The target is an HD domain-containing protein from Actinomycetaceae: MMVSAHEAFEPALEFVRRHLLSDERVVDGKTVSASSRRYRFEHSLRVARIGRLVAQGEGLDEHLLALGCLLHDVGKFDAQRPVDHGRAGALSANDFLQELGLADSQRLEIVQGIAMHTDDLWNPRPDDEGTCCDSTGRPYLVFDHEPSVLAQSIGDCDNIDRFGAYRVADTLKYVKFLELSTDQQRSWLSSYQTKLDRLWEQECSTATATRLWREAVDVQRAFFGRLATEVTA

The starting binder is a nanobody: EVQLLESGGGLVQPGGSLRLSCAASGRTSDIDSMAWFRQAPGKERELVSEINSDGRRLYADSVKGRFTISRDNSKNTLYLQMNSLKPEDTAVYYCNAEVMFRPGVKDYWGQGTLVTVSS

The two are predicted to dock like this:
Amino acid sequence: MMVSAHEAFEPALEFVRRHLLSDERVVDGKTVSASSRRYRFEHSLRVARIGRLVAQGEGLDEHLLALGCLLHDVGKFDAQRPVDHGRAGALSANDFLQELGLADSQRLEIVQGIAMHTDDLWNPRPDDEGTCCDSTGRPYLVFDHEPSVLAQSIGDCDNIDRFGAYRVADTLKYVKFLELSTDQQRSWLSSYQTKLDRLWEQECSTATATRLWREAVDVQRAFFGRLATEVTA
Amino acid sequence: EVQLLESGGGLVQPGGSLRLSCAASGRTSDIDSMAWFRQAPGKERELVSEINSDGRRLYADSVKGRFTISRDNSKNTLYLQMNSLKPEDTAVYYCNAEVMFRPGVKDYWGQGTLVTVSS
Repeated sequence: MMVSAHEAFEPALEFVRRHLLSDERVVDGKTVSASSRRYRFEHSLRVARIGRLVAQGEGLDEHLLALGCLLHDVGKFDAQRPVDHGRAGALSANDFLQELGLADSQRLEIVQGIAMHTDDLWNPRPDDEGTCCDSTGRPYLVFDHEPSVLAQSIGDCDNIDRFGAYRVADTLKYVKFLELSTDQQRSWLSSYQTKLDRLWEQECSTATATRLWREAVDVQRAFFGRLATEVTA
Repeated sequence: EVQLLESGGGLVQPGGSLRLSCAASGRTSDIDSMAWFRQAPGKERELVSEINSDGRRLYADSVKGRFTISRDNSKNTLYLQMNSLKPEDTAVYYCNAEVMFRPGVKDYWGQGTLVTVSS
């Protein structure tokens, strides 16, 4: 039985919930924390919402893009190398969507977008150790065609979420900002503001995504710009 | 794509020194910043030191004054000179590179090198 991308969304939400929130996930010999799992699940929901906005602005298939965005990180904990988690997720998403009955052309379109979202490469390169497989030994998918704009938009939506307001708290925690000396705070803020300016200049695959990207970066620029003045005062 | 290969870890007595290296290969021209992280058993991965594209450096308080980060841009190699080592420095040390891709940044990680400081 065939299902539309619209009908697939709720089953996909449950699939992602089960795959990301399982306590049995292990990376680098350690169980992935509950907070890391929740973050990844909530991130997937935000990226799907961004996907709807991009599709609306570009006249793309809103339900298909949101579906691909929702599924994009389902393989986050399944790859031997972190950069390959898109490829691992594409395997799982492909199986799920095929069983669900999504049309083959739609399935392959978003699965290619999922596979490439980490590094813009939709076909794996074997390393000297032959790592072209997920953590269970399954070979990654290979594609014989250029990705569509919709497929490329999945990675754009992921990047937009990574640099929005939610990231401010995560960034400050990651560098342990409050434990830095005043001189280190000033130096880091100066460097980070320069980085944000360079990020602002980048472009996504679509005009809508580029606008959303710049809006996300502008929120960070405003926050860290104000923080820099407060630290120097 | 960027690949990172760490070396220089090992077993050392307290007060000793080690020098870690991280060789970057691939699309290294887009690397914005490089860093060392470490993860001790049972603990979260933590930032040890970072060097940005403009040469500014950041150190965790626990290593400030003992560790020195440096980067040789011509060789695309990151170094960490670790002096006055303490048992608390025992951890797997990871090289990290943030690479500017369009749009955004992507993090690349090495496989890690073990440093053991044993009395």

The site is mostly helical. It offers charged target residues such as D156, R162, K195 and R198, nonpolar ones such as Y174, W188, L199 and W213, and loops around D120 and Q202. Numbering is sequential along each chain and follows no antibody scheme. All structures and binding outcomes here are predictions from modeled complexes, not measurements. Each mutant is compared with the parent sequence, the best design up to that point.

What does V to T at position 105, in the binder's CDR3, do? Predicted affinity increases, and the substitution is kept. Valine rests against target F163 and makes a backbone hydrogen bond to R162, whereas threonine only grazes these and nearby residues. A hydroxyl may suit the charged surroundings, but the contacts do not explain the gain.

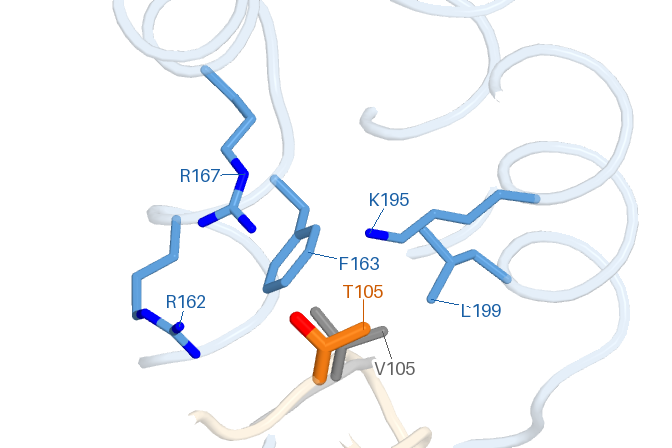
V to T at position 105, with the old side chain gray, the new one orange, and target R162, F163, R167, K195 and L199 blue. Dashes in these pictures mark polar contacts in a single prediction; the discussion ignores those that don't recur across predictions.

How does D to F at position 54, in CDR2, fare? Predicted affinity decreases sharply, so aspartate stays. It hydrogen bonds to target S191, which a phenyl ring cannot do. That loss may matter, though the mutant cannot be placed reliably on the target.

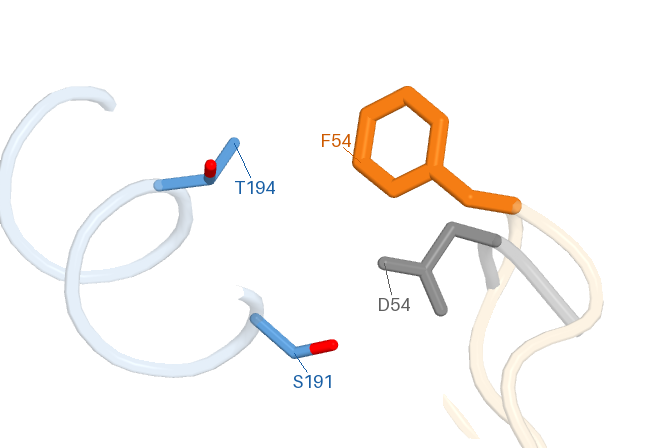
D to F at position 54, beside target S191 and T194.

What about R to W at position 102, in CDR3? The mutant is far less likely to bind, by the model, and is dropped. Arginine lies against target Q202, while tryptophan yields no dependable complex. A bulky neutral ring may be a poor replacement for a flexible positive chain near the target's acidic D120.

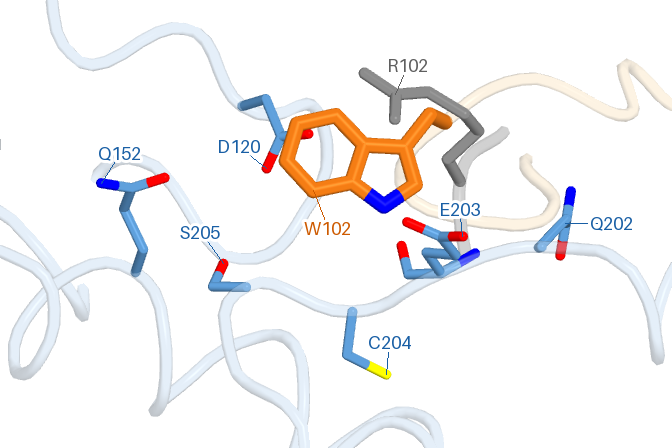
R to W at position 102, overlaid on the parent's pose near target D120, Q152 and Q202.

And P to S at position 103, next along the loop? Predicted affinity is much lower, and proline remains. It nestles against target N159, C204 and W213, with a backbone hydrogen bond to N159. The mutant's placement is uncertain, but small, polar serine probably covers this largely nonpolar patch poorly.

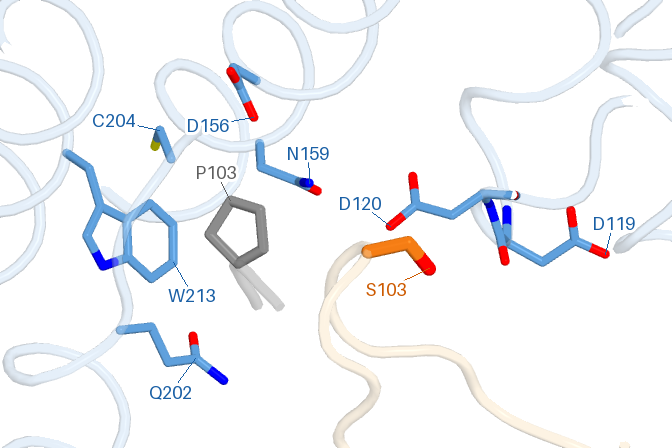
P to S at position 103, overlaid on the parent's pose near target N159, C204 and W213.

What follows from D to W at position 32, in CDR1? This mutant is superior by the score and becomes the parent sequence. A salt bridge to target R198 gives way to packing against S191, T194, K195 and R198. The broad ring plausibly gains more from the carbon stretches of these side chains than aspartate gains from charge.

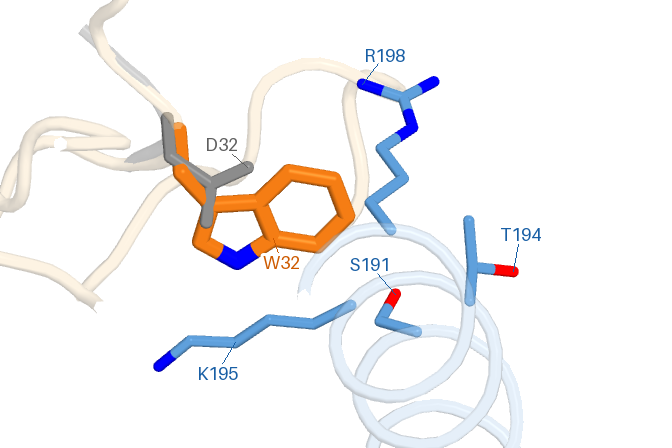
D to W at position 32, with target S191, T194, K195 and R198.

What if D to S at position 54, T to Q at position 105 and K to Y at position 106 come together? Predicted affinity decreases greatly, and none is kept. In the parent sequence, binder D54 bonds to target S191, binder T105 makes a backbone bond to R162, and binder K106 touches T118. With no trustworthy mutant structure, blame cannot be assigned, although position 54 again loses its aspartate.

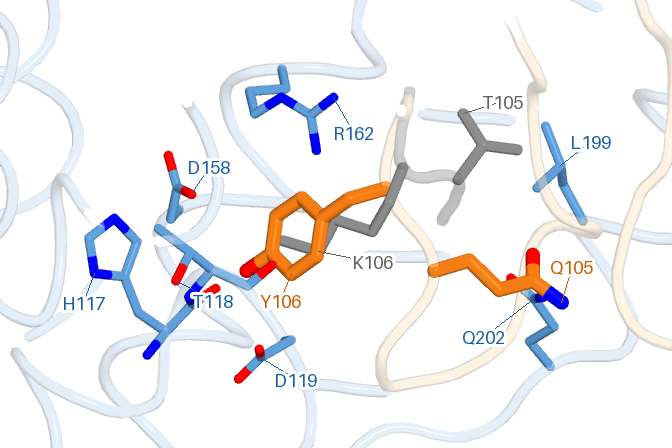
K to Y at position 106 and T to Q at position 105, overlaid on the parent's pose near target T118, R162 and L199.

How do R to V at position 56, in CDR2, and K to R at position 106, in CDR3, work out? Predicted affinity is higher, and both carry forward. Position 56 trades hydrogen bonds with target S187 and S190 for packing on S187 and W188. The new arginine keeps the contact with target T118 and adds a hydrogen bond to its backbone. Elsewhere, binder L47 and E50 engage target Y174, while binder W32 loses some packing and E46 a salt bridge. Either substitution could be responsible for the gain.

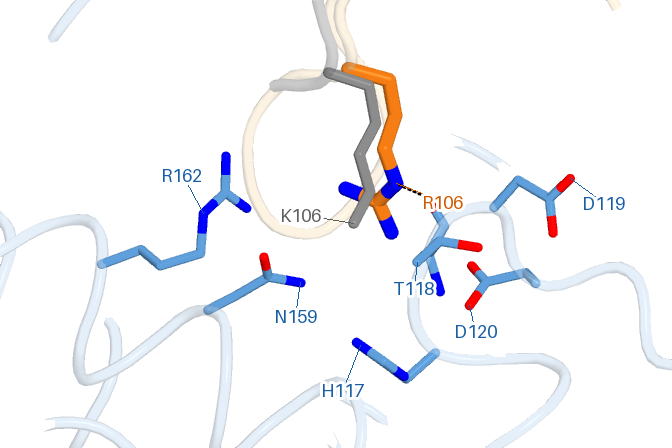
K to R at position 106, with target H117, T118, D120 and R162.

What comes of L to I at position 58, in CDR2, with R to G at position 102 and G to D at position 104? The mutant is far inferior by the score and is set aside. In the parent sequence, binder L58 touches target V175, binder R102 skims D120 and Q202, and binder G104 makes a backbone bond to Q202. Removing one glycine and adding another may reshape CDR3, but no reliable complex emerges to show it.

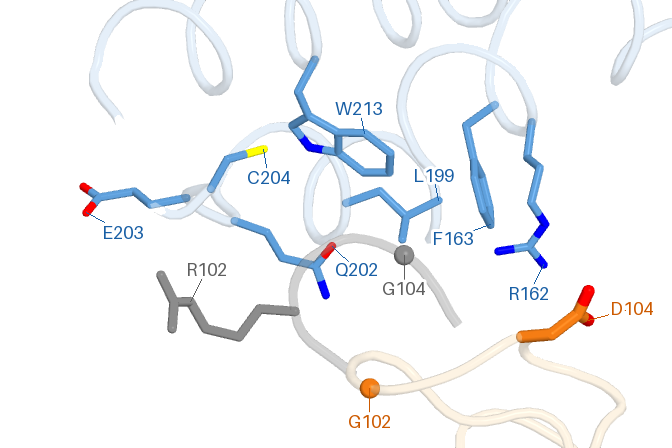
R to G at position 102 and G to D at position 104, overlaid on the parent's pose near target R162, Q202 and W213.

What happens with M to A at position 100 and R to K at position 102, both in CDR3? Binding is much less likely, by the model, so the parent sequence stands. Methionine lies against target R198 and L199, whereas alanine holds no steady contact. Lysine, like the arginine before it, only brushes the target. Lost packing at position 100 is a plausible cause, though it is not tested alone.

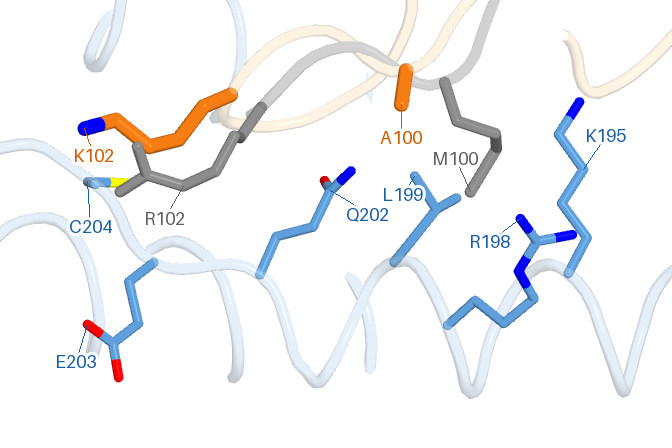
R to K at position 102 and M to A at position 100, with target R198, L199 and Q202.

Where do M to F at position 100, F to G at position 101 and P to V at position 103 lead? Predicted affinity increases, and all three enter the parent sequence. The new phenylalanine keeps the packing on target R198 and L199 and adds K195. Glycine gives up contact with target D120 but makes a backbone bond to Q202. Valine preserves proline's contacts and also packs against target N159. Salt bridges appear from binder R102 to target D120 and D156, and from binder D30 to target R198. The loop seems to seat better as a whole, and no single substitution can be credited.

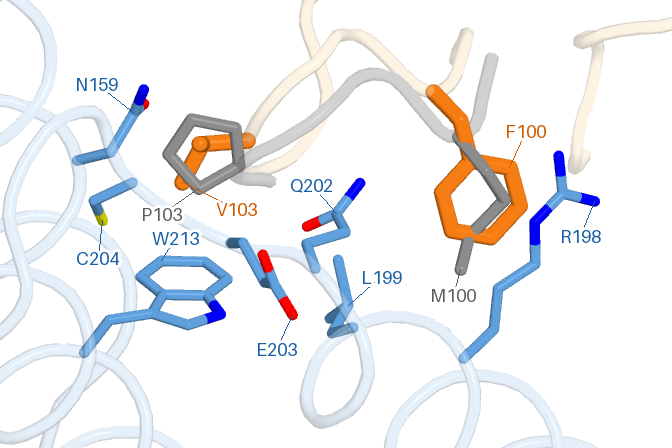
P to V at position 103 and M to F at position 100, with target N159, R198, L199, C204 and W213.

What is the effect of R to N at position 106? Predicted affinity is about the same, and arginine stays. Asparagine retains the hydrogen bond to the backbone of target T118 but loses the one to H117, the packing and the salt bridge to D158. Those extras may be offset by arginine's closeness to the target's positive R162.

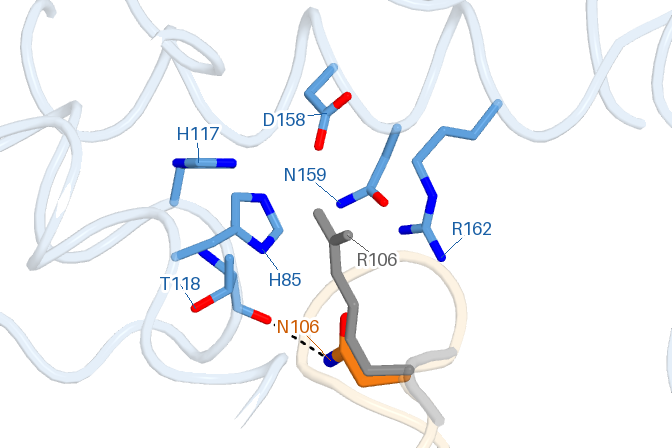
R to N at position 106, with target H117, T118, D158 and R162.

How about E to D at position 98, early in CDR3? The two are comparable by the score, so glutamate remains. It pairs with target R167 and K195, while the shorter aspartate reaches only K195. The bridge to R167 appears dispensable.

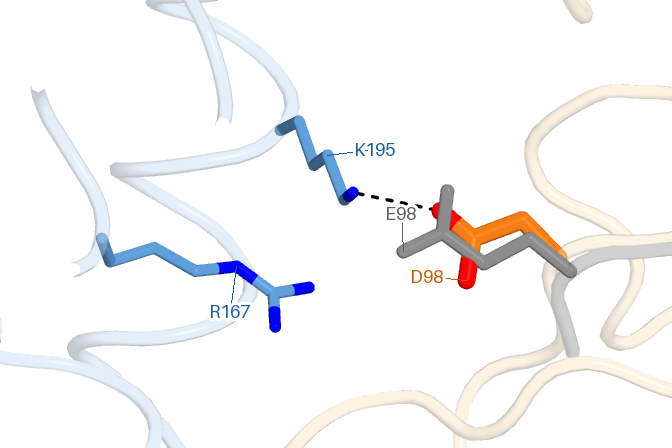
E to D at position 98, with target R167 and K195.

What does D to N at position 30, in CDR1, bring? The mutant is about as likely to bind, by the model, and is not adopted. Neutral asparagine loses the salt bridge to target R198 and finds no lasting replacement, which suggests that this pairing contributes little.

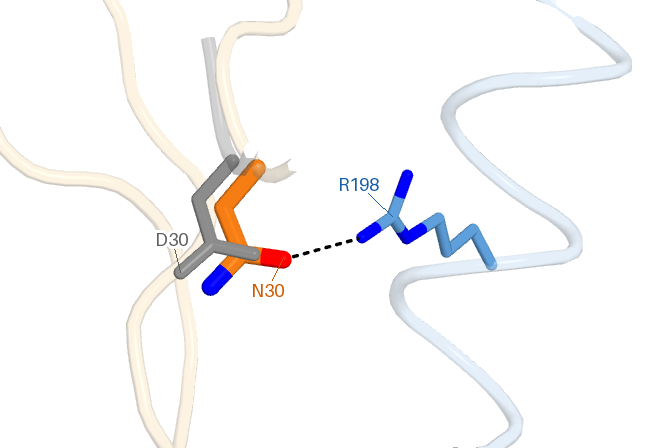
D to N at position 30, beside target R198.

What results from V to A at position 103 with T to S at position 105? Predicted affinity is lower, and both are rejected. Alanine keeps the backbone bond to target N159 and touches W213, but no longer packs against N159 or C204. With serine, the backbone bond to target R162 goes. Thinner packing at position 103 would agree with the earlier serine result there, but either substitution could contribute.

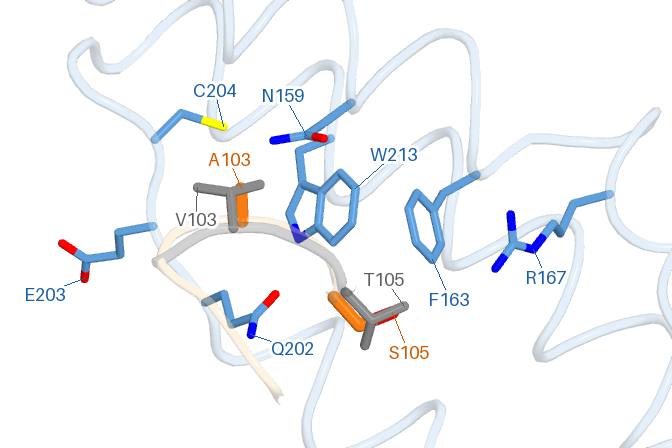
V to A at position 103 and T to S at position 105, with target N159, F163, C204 and W213.

How does T to Q at position 105 do alone? Predicted affinity hardly changes, and threonine is retained. Glutamine exchanges the backbone bond to target R162 for packing on F163 and a hydrogen bond to K195, apparently an even trade. This points toward position 54 or 106 in the earlier triple mutant containing it, although the parent sequence has since changed.

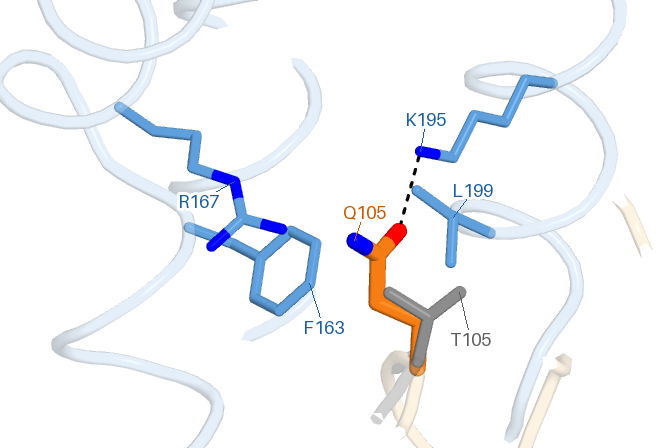
T to Q at position 105, with target F163, R167, K195 and L199.

And F to Y at position 100? By the score it is roughly level, so phenylalanine stays. Both rings lie against target K195, R198 and L199, and the added hydroxyl seems to offer nothing further.

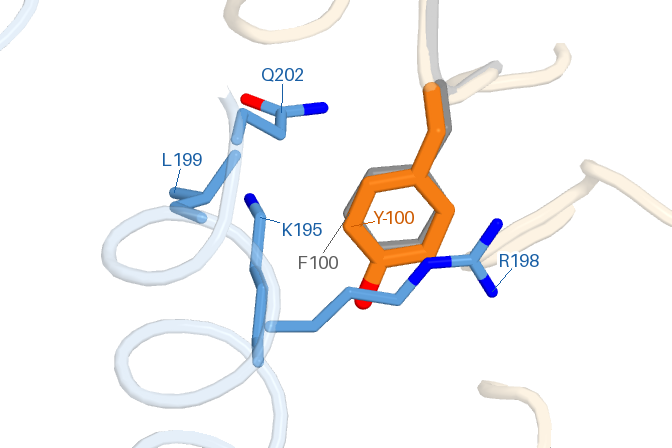
F to Y at position 100, with target K195, R198, L199 and Q202.

The best design overall carries W32, V56, F100, G101, V103, T105 and R106, and its predicted affinity is far higher than that of the start, with a confidently modeled interface. Its sequence is: EVQLLESGGGLVQPGGSLRLSCAASGRTSDIWSMAWFRQAPGKERELVSEINSDGVRLYADSVKGRFTISRDNSKNTLYLQMNSLKPEDTAVYYCNAEVFGRVGTRDYWGQGTLVTVSS

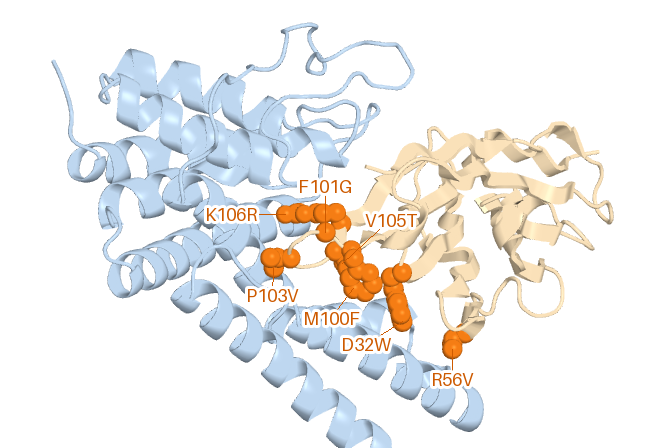
The whole final complex, with the target pale blue, the binder pale orange and side chains that differ from the start as orange spheres.

The predictions favor a binder whose CDR3 carries much of the interface. Position 100 suits a large side chain, with phenylalanine and tyrosine alike covering target K195, R198 and L199. Position 103 suits a compact nonpolar residue, valine or proline, against target C204 and W213. In the best design, glycines at 101 and 104 make backbone bonds to target Q202, and arginine at 102 pairs with target D120 and D156. Positions 105 and 106 accept more than one polar residue.

Outside CDR3, the predictions favor tryptophan at 32 and aspartate at 54, both beside target S191, while binder V56 and L58 cover target W188, and binder F37, L47 and E50 meet target Y174. The salt bridges from binder positions 30 and 106 appear to matter little. They argue against phenylalanine at 54, tryptophan at 102 and serine at 103 and, less directly, against shrinking position 100 or 103 to alanine.